Fitting an antibody to a helix-turn-helix regulator

A protein surface that mixes charged and nonpolar side chains poses a chemical problem: a binder must cover the nonpolar groups without stripping water from charges it cannot pair. This site, on a helix-turn-helix transcriptional regulator from Actinomycetes, placed leucines and a tryptophan among arginines and acidic residues. The binder was an antibody Fv. None of the designs was made or assayed; their structures and binding effects were all computed.

Target sequence: MKWNLRLVAAQRGIWRAIDLHRLLTERGMSVSTGKMSNLWSGTPNSLKLDELDIFCAVLDCRVDELLAPEPVTAARAGDSDAAGPELPRQEQ

Starting Fv: VH: DVQLVESGGGLVQPGGSRKLSCSASGFDIKSSIMHWVRQAPEKGLEWVAYITRQFGLKYYADTVKGRFTISRDDPKNTLFLQMTSLRSEDTAMYYCVRLDYISPSDYTAFWGQGTTLTVSS VL: DIVMTQATSSVPVTPGESVSISCRSSKSLPDDLPDLLGYWFLQRPGQSPQLLIYRVSYRASGVPDRFSGSGSGTAFTLTISRLEAEDVGVYYCMQEDPETTTFGAGTKLELK

Predicted structure:
């Protein structure tokens, strides 16, 4: 999953994390300054569904503008050869 | 049928005030980034201000900060530029501009015809 | 603070030729923020400006394919192949930045 927050915000004329943070807080998202910095400059490990609703409302966007699927590669599937011989892998 | 119609220009004395209007049709200005751009006589384009979608964050050029205010009336689909402490350097054609991101591969801009402001004694 | 420089203010042209217009920004911006990069507008005599190019190289809807944009880093170029008489006017580059939106000074194309 690619996290496109800065691009989507920039397309809406929102260039600063502090501006987006204020809008998110006004719409009910409880986010520390540190978590906001990670959302803005990094890639979060997880997102809550209600947070995604708030992002979409504030940015006037669809969720598929914020989250883009990335292809699953065969290299990741072939990397597990530990003690368990039978780990059937589901290619998606 | 996108249309932007500016009004409210004219002659103003230095130090005076003026409010420009831009009536929009064919789209919802609340769902668009709206700009004011000006062009002094026989000069180039100068960006003045913009207001963001929905909650309306506002940004201004340094030359107008503290003197000009961008705003909109969403029910009337109208954009405004409130100008105070006007100077002769503010003499220009003022354009209302919609700059819309439609999709990752699509971007749209619409310009009004402009309204002329003249600041002269 | 981004300064957009169009070094050439006027270019005499003849229909049918190819012409290039240059623009340089004072700040290089990352490619992952394409809306910060390379817009071109045309203002024909007596008309409001119109968008030609966005994101350095994408043509706006309805813009003929004789208009093309290119650029990297701080340098941006608009190229018009097989120029037509109606292509005369003033061409402006523009770039967005976290603090401002900035136009170049313009390059006028005029018939010889």
């Amino acid at each position: 999953m690619k996290w496109n927050l800065r691009l989507v915000a920039a397309q809406r004329g929102i260039w600063r994390a502090i501006d987006l943070h204020r809008l998110l807080t006004e719409r009910g998202m409880s986010v520390s300054t540190g978590k906001m910095s990670n959302l803005w400059s990094g890639t979060p490990n997880s997102l809550k569904l209600d947070e995604l609703d708030i992002f979409c409302a504030v940015l006037d966007c669809r969720v598929d503008e914020l989250l883009a699927p990335e292809p699953v590669t065969a290299a990741r599937a072939g990397d597990s050869d530990a003690a368990g011989p039978e780990l059937p892998r589901q290619e998606q | 049928d996108v249309q932007l119609v500016e009004s409210g220009g004219g002659l103003v004395q230095p130090g005076g005030s003026r409010k420009l209007s831009c009536s929009a049709s064919g789209f919802d200005i609340k769902s668009s980034i709206m700009h004011w751009v000006r062009q002094a006589p026989e000069k180039g384009l100068e960006w003045v201000a913009y207001i963001t979608r929905q909650f309306g964050l506002k940004y201004y050029a340094d030359t107008v900060k503290g003197r000009f205010t961008i705003s909109r009336d969403d029910p009337k689909n109208t954009l405004f530029l409130q100008m105070t402490s006007l100077r002769s350097e503010d003499t220009a054609m003022y354009y209302c501009v919609r700059l819309d991101y439609i999709s990752p591969s699509d971007y749209t801009a619409f310009w009004g015809q402009g309204t002329t402001l003249t600041v002269s004694s | 603070d981004i300064v957009m420089t169009q070094a050439t203010s006027s270019v005499p042209v003849t229909p049918g030729e190819s012409v290039s217009i240059s623009c340089r920004s004072s700040k290089s911006l990352p490619d992952d923020l394409p809306d910060l990069l390379g817009y071109w507008f045309l203002q024909r005599p007596g008309q409001s400006p119109q968008l030609l190019i966005y994101r350095v190289s994408y043509r706006a809807s309805g813009v003929p394919d004789r208009f093309s944009g290119s650029g990297s880093g701080t340098a941006f170029t608009l190229t018009i192949s097989r120029l037509e008489a109606e292509d005369v006017g003033v061409y402006y580059c523009m770039q967005e930045d976290p603090e401002t939106t900035t136009f170049g000074a313009g390059t006028k194309l005029e018939l010889k």

Numbering is sequential along each chain rather than by an antibody scheme. Binder residues are labeled heavy-chain or light-chain, and all other numbered residues belong to the target. Each mutant was built on and compared with the running best, initially the starting Fv.

The first mutant combined heavy-chain F55A with light-chain L33I and L36P. The phenylalanine had rested against Leu23, Arg27 and Val58, and the leucines against Leu7 and Trp15, respectively. The mutant was predicted to bind far worse. No reliable binding geometry emerged, although removing a ring and constraining a loop with proline were both plausible costs.

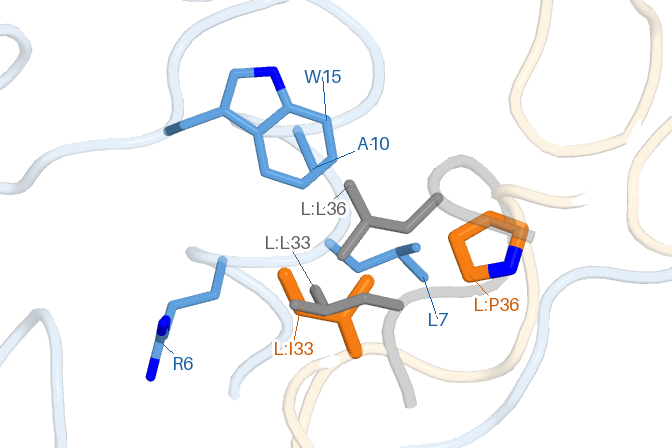
Light-chain L33I and L36P, with old side chains in gray, new ones in orange, and target Arg6, Leu7, Ala10 and Trp15 in blue. The close-ups each come from a single predicted structure, whose polar contacts are dashed; some don't hold up in repeat predictions, and the text doesn't count them.

The second mutant carried light-chain L33I, P34N and L36F, replacing the same leucines and a proline that had no steady target contact. Predicted binding was essentially unchanged, and the substitutions were not kept. The isoleucine touched Leu7 and Trp15, the phenylalanine met Leu7, and the asparagine found no partner. The loop seemed to have merely redistributed its nonpolar contacts.

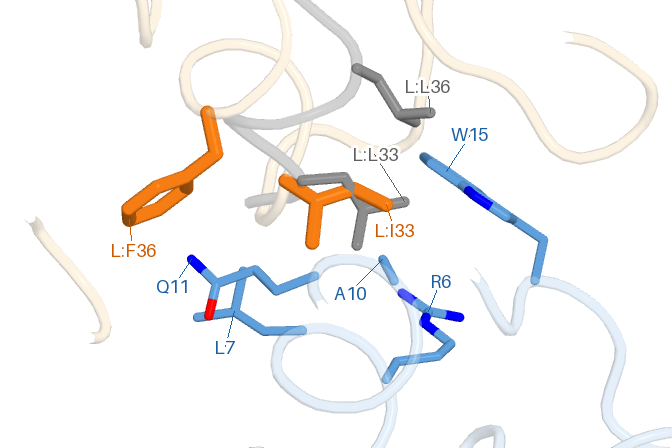
Light-chain L33I and L36F near target Leu7 and Trp15.

The third mutant joined heavy-chain R53K and Y101W to light-chain E99D. The arginine had formed a salt bridge with Asp60 while pressing against the like-charged Arg12, the tyrosine had touched Gln11, and the glutamate had lacked a steady partner. This combination outperformed the start in silico and became the running best. The lysine lost the Asp60 bridge and remained near Arg12, but the tryptophan stayed on Gln11 and the aspartate formed a salt bridge with Arg16. Heavy-chain Pro104 also gained contact with Glu65 and a backbone hydrogen bond to Gln11. These gains probably outweighed the loss, though no single substitution could be credited.

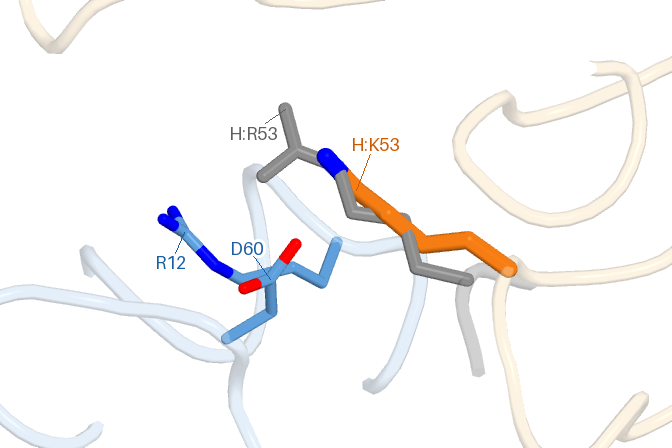
Heavy-chain R53K with target Arg12 and Asp60.

In the fourth mutant, heavy-chain W101L replaced the ring lying on Gln11, and light-chain P34Y replaced the noncontacting proline. The calculation strongly disfavored the pair and could not place the Fv with confidence. Leucine may have been a poor replacement for a flat aromatic face, but the new tyrosine could also have disturbed its loop.

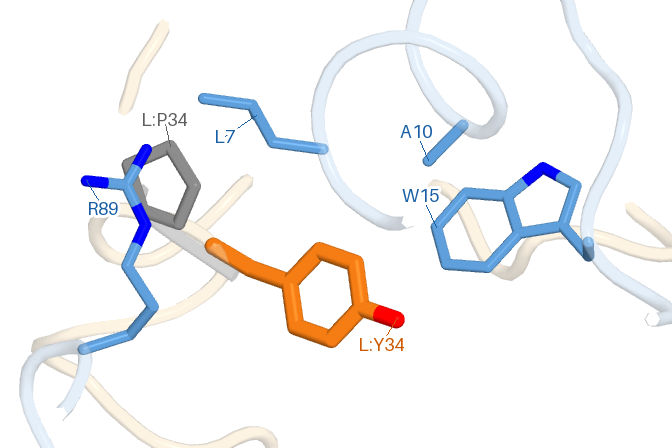
Light-chain P34Y, overlaid on the earlier design's pose, near target Leu7, Ala10 and Trp15.

The fifth mutant contained heavy-chain Y59A and P104L with light-chain P98V. The tyrosine had hydrogen-bonded to Asp19, the heavy-chain proline had engaged Gln11 and Glu65, and the light-chain proline had lain against Trp15. The substitutions were predicted to destabilize the complex severely. With no dependable structure, the missing hydroxyl and the loss of proline rigidity remained only possible causes.

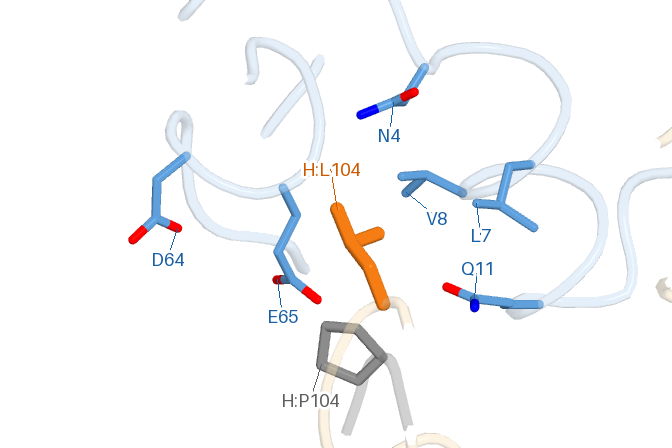
Heavy-chain P104L among target Asn4, Leu7, Gln11 and Glu65.

The sixth mutant exchanged two side chains through heavy-chain F55L and L57F. The phenylalanine had covered Leu23, Arg27 and Val58, and the leucine Ile14, Asp19 and Leu23. The exchange underperformed by a wide margin in silico. The new leucine reached only Leu23, while the new ring gained Arg22 but lost Ile14. Because composition was unchanged, shape apparently mattered here beyond hydrophobicity alone.

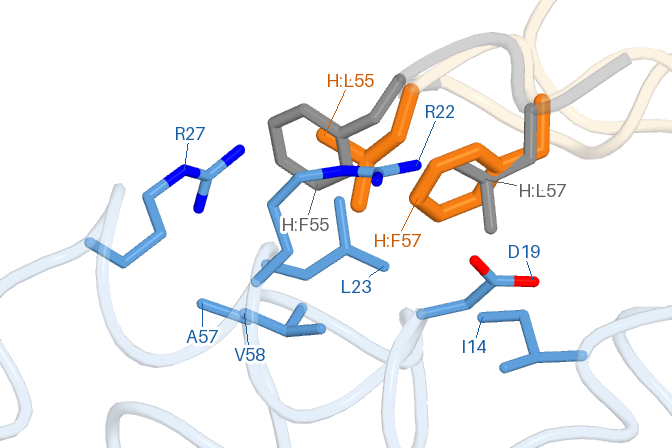
Heavy-chain F55L and L57F with target Ile14, Arg22, Leu23, Arg27 and Val58.

The seventh mutant introduced heavy-chain Y50Q and L57V. The tyrosine had lain over Gly13 and hydrogen-bonded to its backbone, and the leucine had spanned Ile14, Asp19 and Leu23. This mutant was predicted to bind worse. Glutamine preserved the hydrogen bond without the packing, and valine touched only Asp19. Heavy-chain Tyr59 gained contacts with Trp15 and Arg16, apparently too little to compensate.

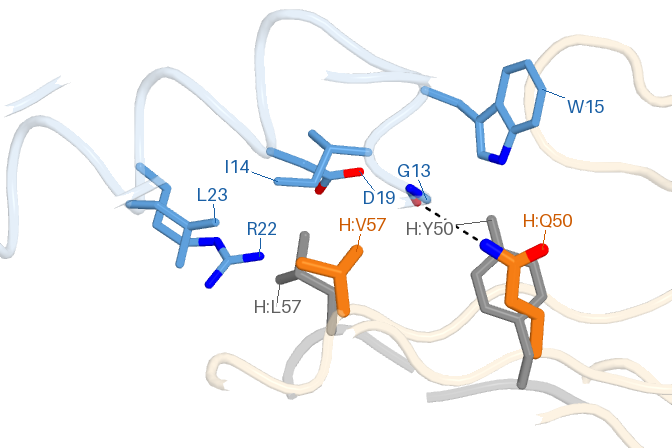
Heavy-chain Y50Q and L57V near target Gly13, Ile14, Asp19 and Leu23.

The eighth mutant combined heavy-chain L57F, again at Ile14, Asp19 and Leu23, with light-chain L36I and E96D. In the running best, the light-chain leucine touched Leu7 and the glutamate touched Trp15. The set was heavily disfavored by the calculation. No trustworthy pose was available to explain why, although both mutants with phenylalanine at heavy-chain position 57 had now fared poorly.

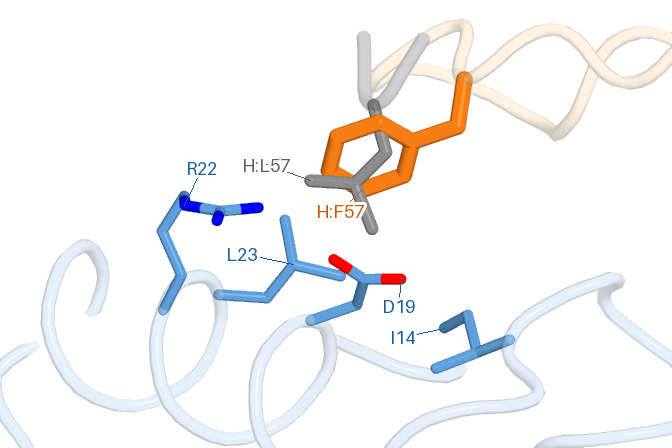
Heavy-chain L57F beside target Ile14, Asp19, Arg22 and Leu23.

The ninth mutant altered that same leucine through heavy-chain L57D, and the noncontacting proline through light-chain P34W. Predicted binding was much worse, and the orientation of the Fv was uncertain. A carboxylate would probably be costly beside the nonpolar Ile14 and Leu23 and the negative Asp19, though the bulky tryptophan may have contributed.

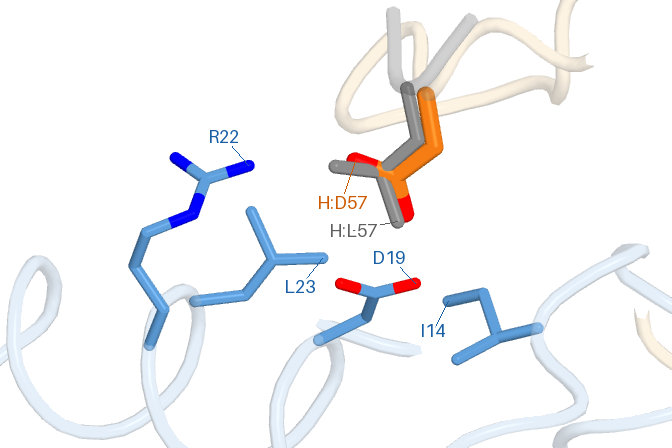
Heavy-chain L57D, overlaid on the earlier design's pose, with target Ile14, Asp19, Arg22 and Leu23.

The tenth mutant carried heavy-chain I33V and P104I with light-chain D32F. The isoleucine had touched Arg12, the proline had engaged Gln11 and Glu65, and the aspartate had formed a salt bridge with Arg6. The calculation showed no clear preference, so the running best stood. In a shifted pose, valine retained Arg12 and phenylalanine lay against Arg6. The new isoleucine contacted Asn4, Leu7 and Glu65, with backbone hydrogen bonds to Gln11 and Glu65. Losing the salt bridge, and the contact of light-chain Glu96 with Trp15, may have offset these gains.

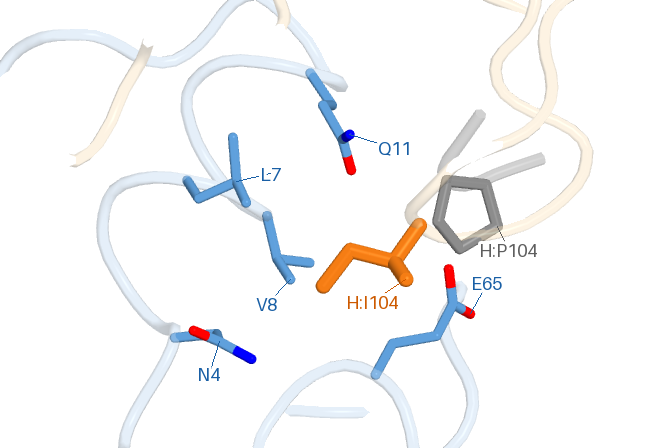
Heavy-chain P104I with target Asn4, Leu7, Gln11 and Glu65.

The eleventh mutant brought together heavy-chain W101Y and light-chain D32L and L36P, at residues that had contacted Gln11, Arg6 and Leu7, respectively. It greatly underperformed in silico and gave no credible pose. Proline at light-chain position 36, shared with the first mutant, was a reasonable suspect but was never tested alone.

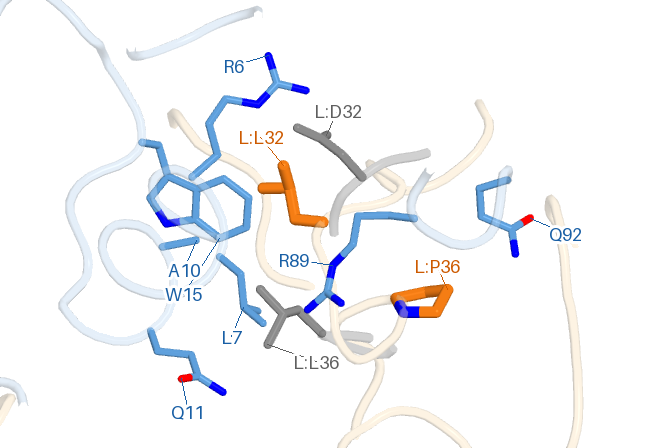
Light-chain D32L and L36P, overlaid on the earlier design's pose, near target Arg6, Leu7 and Trp15.

The twelfth mutant paired heavy-chain P104I with light-chain L36E and D97S. The proline had met Gln11 and Glu65, the leucine had touched Leu7, and the aspartate had only grazed Trp15. The substitutions were predicted to destabilize the complex greatly. Isoleucine made the same contacts as before and serine still grazed Trp15, but glutamate now lay against Leu7. The pose shifted, taking heavy-chain Leu57 off Ile14 and Leu23 and breaking the hydrogen bond from heavy-chain Tyr50 to Gly13. A charge on a nonpolar patch may thus have unsettled distant contacts.

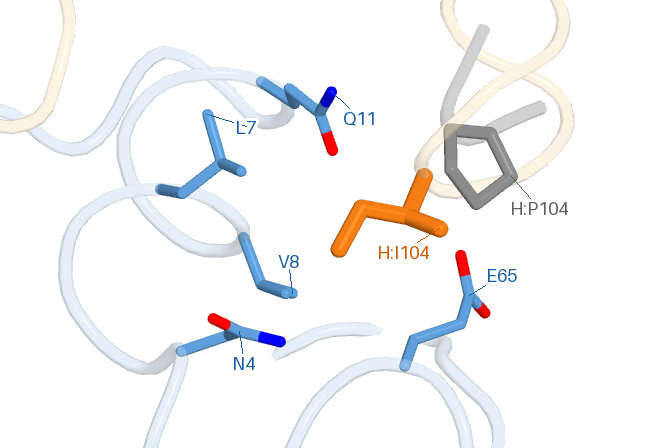
Heavy-chain P104I beside target Asn4, Leu7, Val8, Gln11 and Glu65.

The thirteenth mutant contained light-chain D32F and L37F. The aspartate had paired with Arg6, whereas the leucine had made no lasting contact. This mutant was predicted to bind better and became the running best. Light-chain Phe32 rested on Arg6, and light-chain Phe37 reached Leu7, Ala10, Gln11 and Trp15. Heavy-chain Lys53 also no longer sat close to Arg12. Fuller coverage of a largely nonpolar patch was a likely explanation, although the two substitutions were not separated.

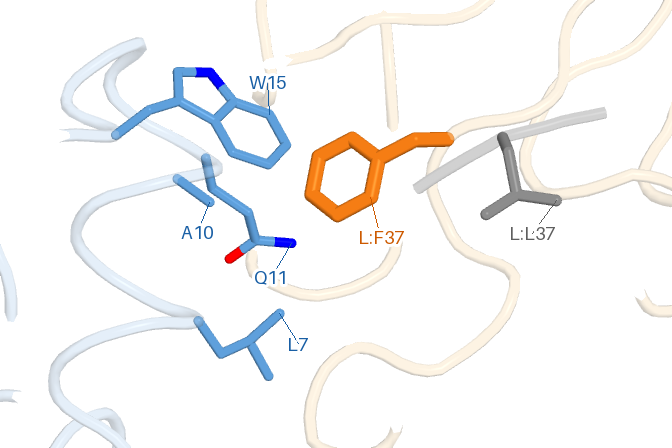
Light-chain L37F with target Leu7, Ala10, Gln11 and Trp15.

In the fourteenth mutant, heavy-chain W101D replaced the ring on Gln11, and light-chain E96S replaced a glutamate that by then only brushed Trp15. The calculation sharply disfavored the pair and yielded no reliable geometry. Every mutant that removed this tryptophan had suffered, suggesting that its broad ring mattered, though each carried other substitutions.

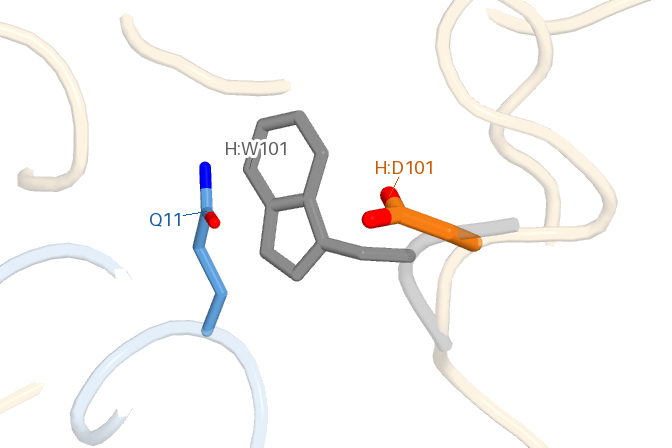
Heavy-chain W101D beside target Gln11.

The fifteenth mutant combined heavy-chain D28T and D106E with light-chain D97S. Neither heavy-chain aspartate had a steady target contact, and the light-chain one only skimmed Trp15. The mutant was favored by the calculation and became the running best. Its contacts were essentially unchanged and did not explain the gain.

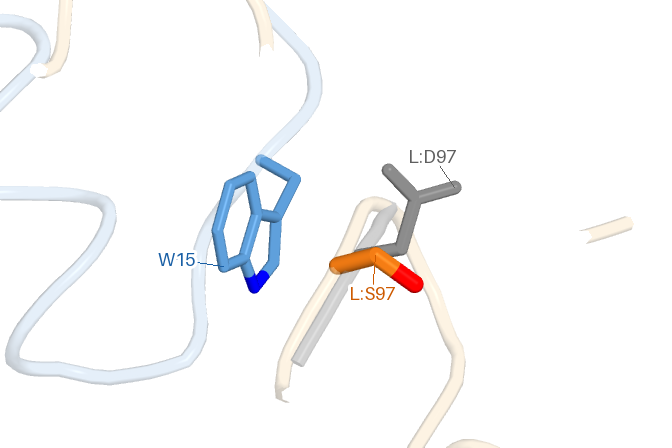
Light-chain D97S beside target Trp15.

That mutant was the best design overall, carrying heavy-chain D28T, R53K, Y101W and D106E and light-chain D32F, L37F, D97S and E99D. It was predicted to bind far better than the starting Fv, with moderate confidence in the modelled interface.

Final Fv: VH: DVQLVESGGGLVQPGGSRKLSCSASGFTIKSSIMHWVRQAPEKGLEWVAYITKQFGLKYYADTVKGRFTISRDDPKNTLFLQMTSLRSEDTAMYYCVRLDWISPSEYTAFWGQGTTLTVSS VL: DIVMTQATSSVPVTPGESVSISCRSSKSLPDFLPDLFGYWFLQRPGQSPQLLIYRVSYRASGVPDRFSGSGSGTAFTLTISRLEAEDVGVYYCMQESPDTTTFGAGTKLELK

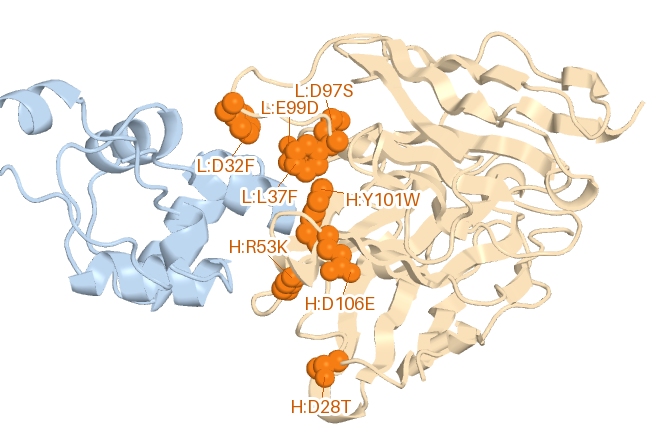
The final complex, with the target in pale blue, the binder in pale orange, and side chains that differ from the start as orange spheres.

The predictions favored well-fitted nonpolar side chains flanked by specific polar partners. In the heavy chain, this meant an aromatic ring at position 55 over Leu23, Arg27 and Val58, leucine at 57 against Ile14 and Leu23, and tyrosines at 50 and 59 hydrogen-bonding to Gly13 and Asp19. Heavy-chain Trp101 and the backbone of heavy-chain Pro104 engaged Gln11. In the light chain, the favored design placed phenylalanines at 32 and 37, leucine at 33 and proline at 98 across Arg6, Leu7 and Trp15, with aspartate at 99 paired to Arg16. The calculations disfavored combinations that shrank heavy-chain Phe55 or Trp101, reshaped or charged heavy-chain Leu57, or put proline or glutamate at light-chain position 36. Because every mutant carried more than one substitution, each of these positional preferences remained an inference.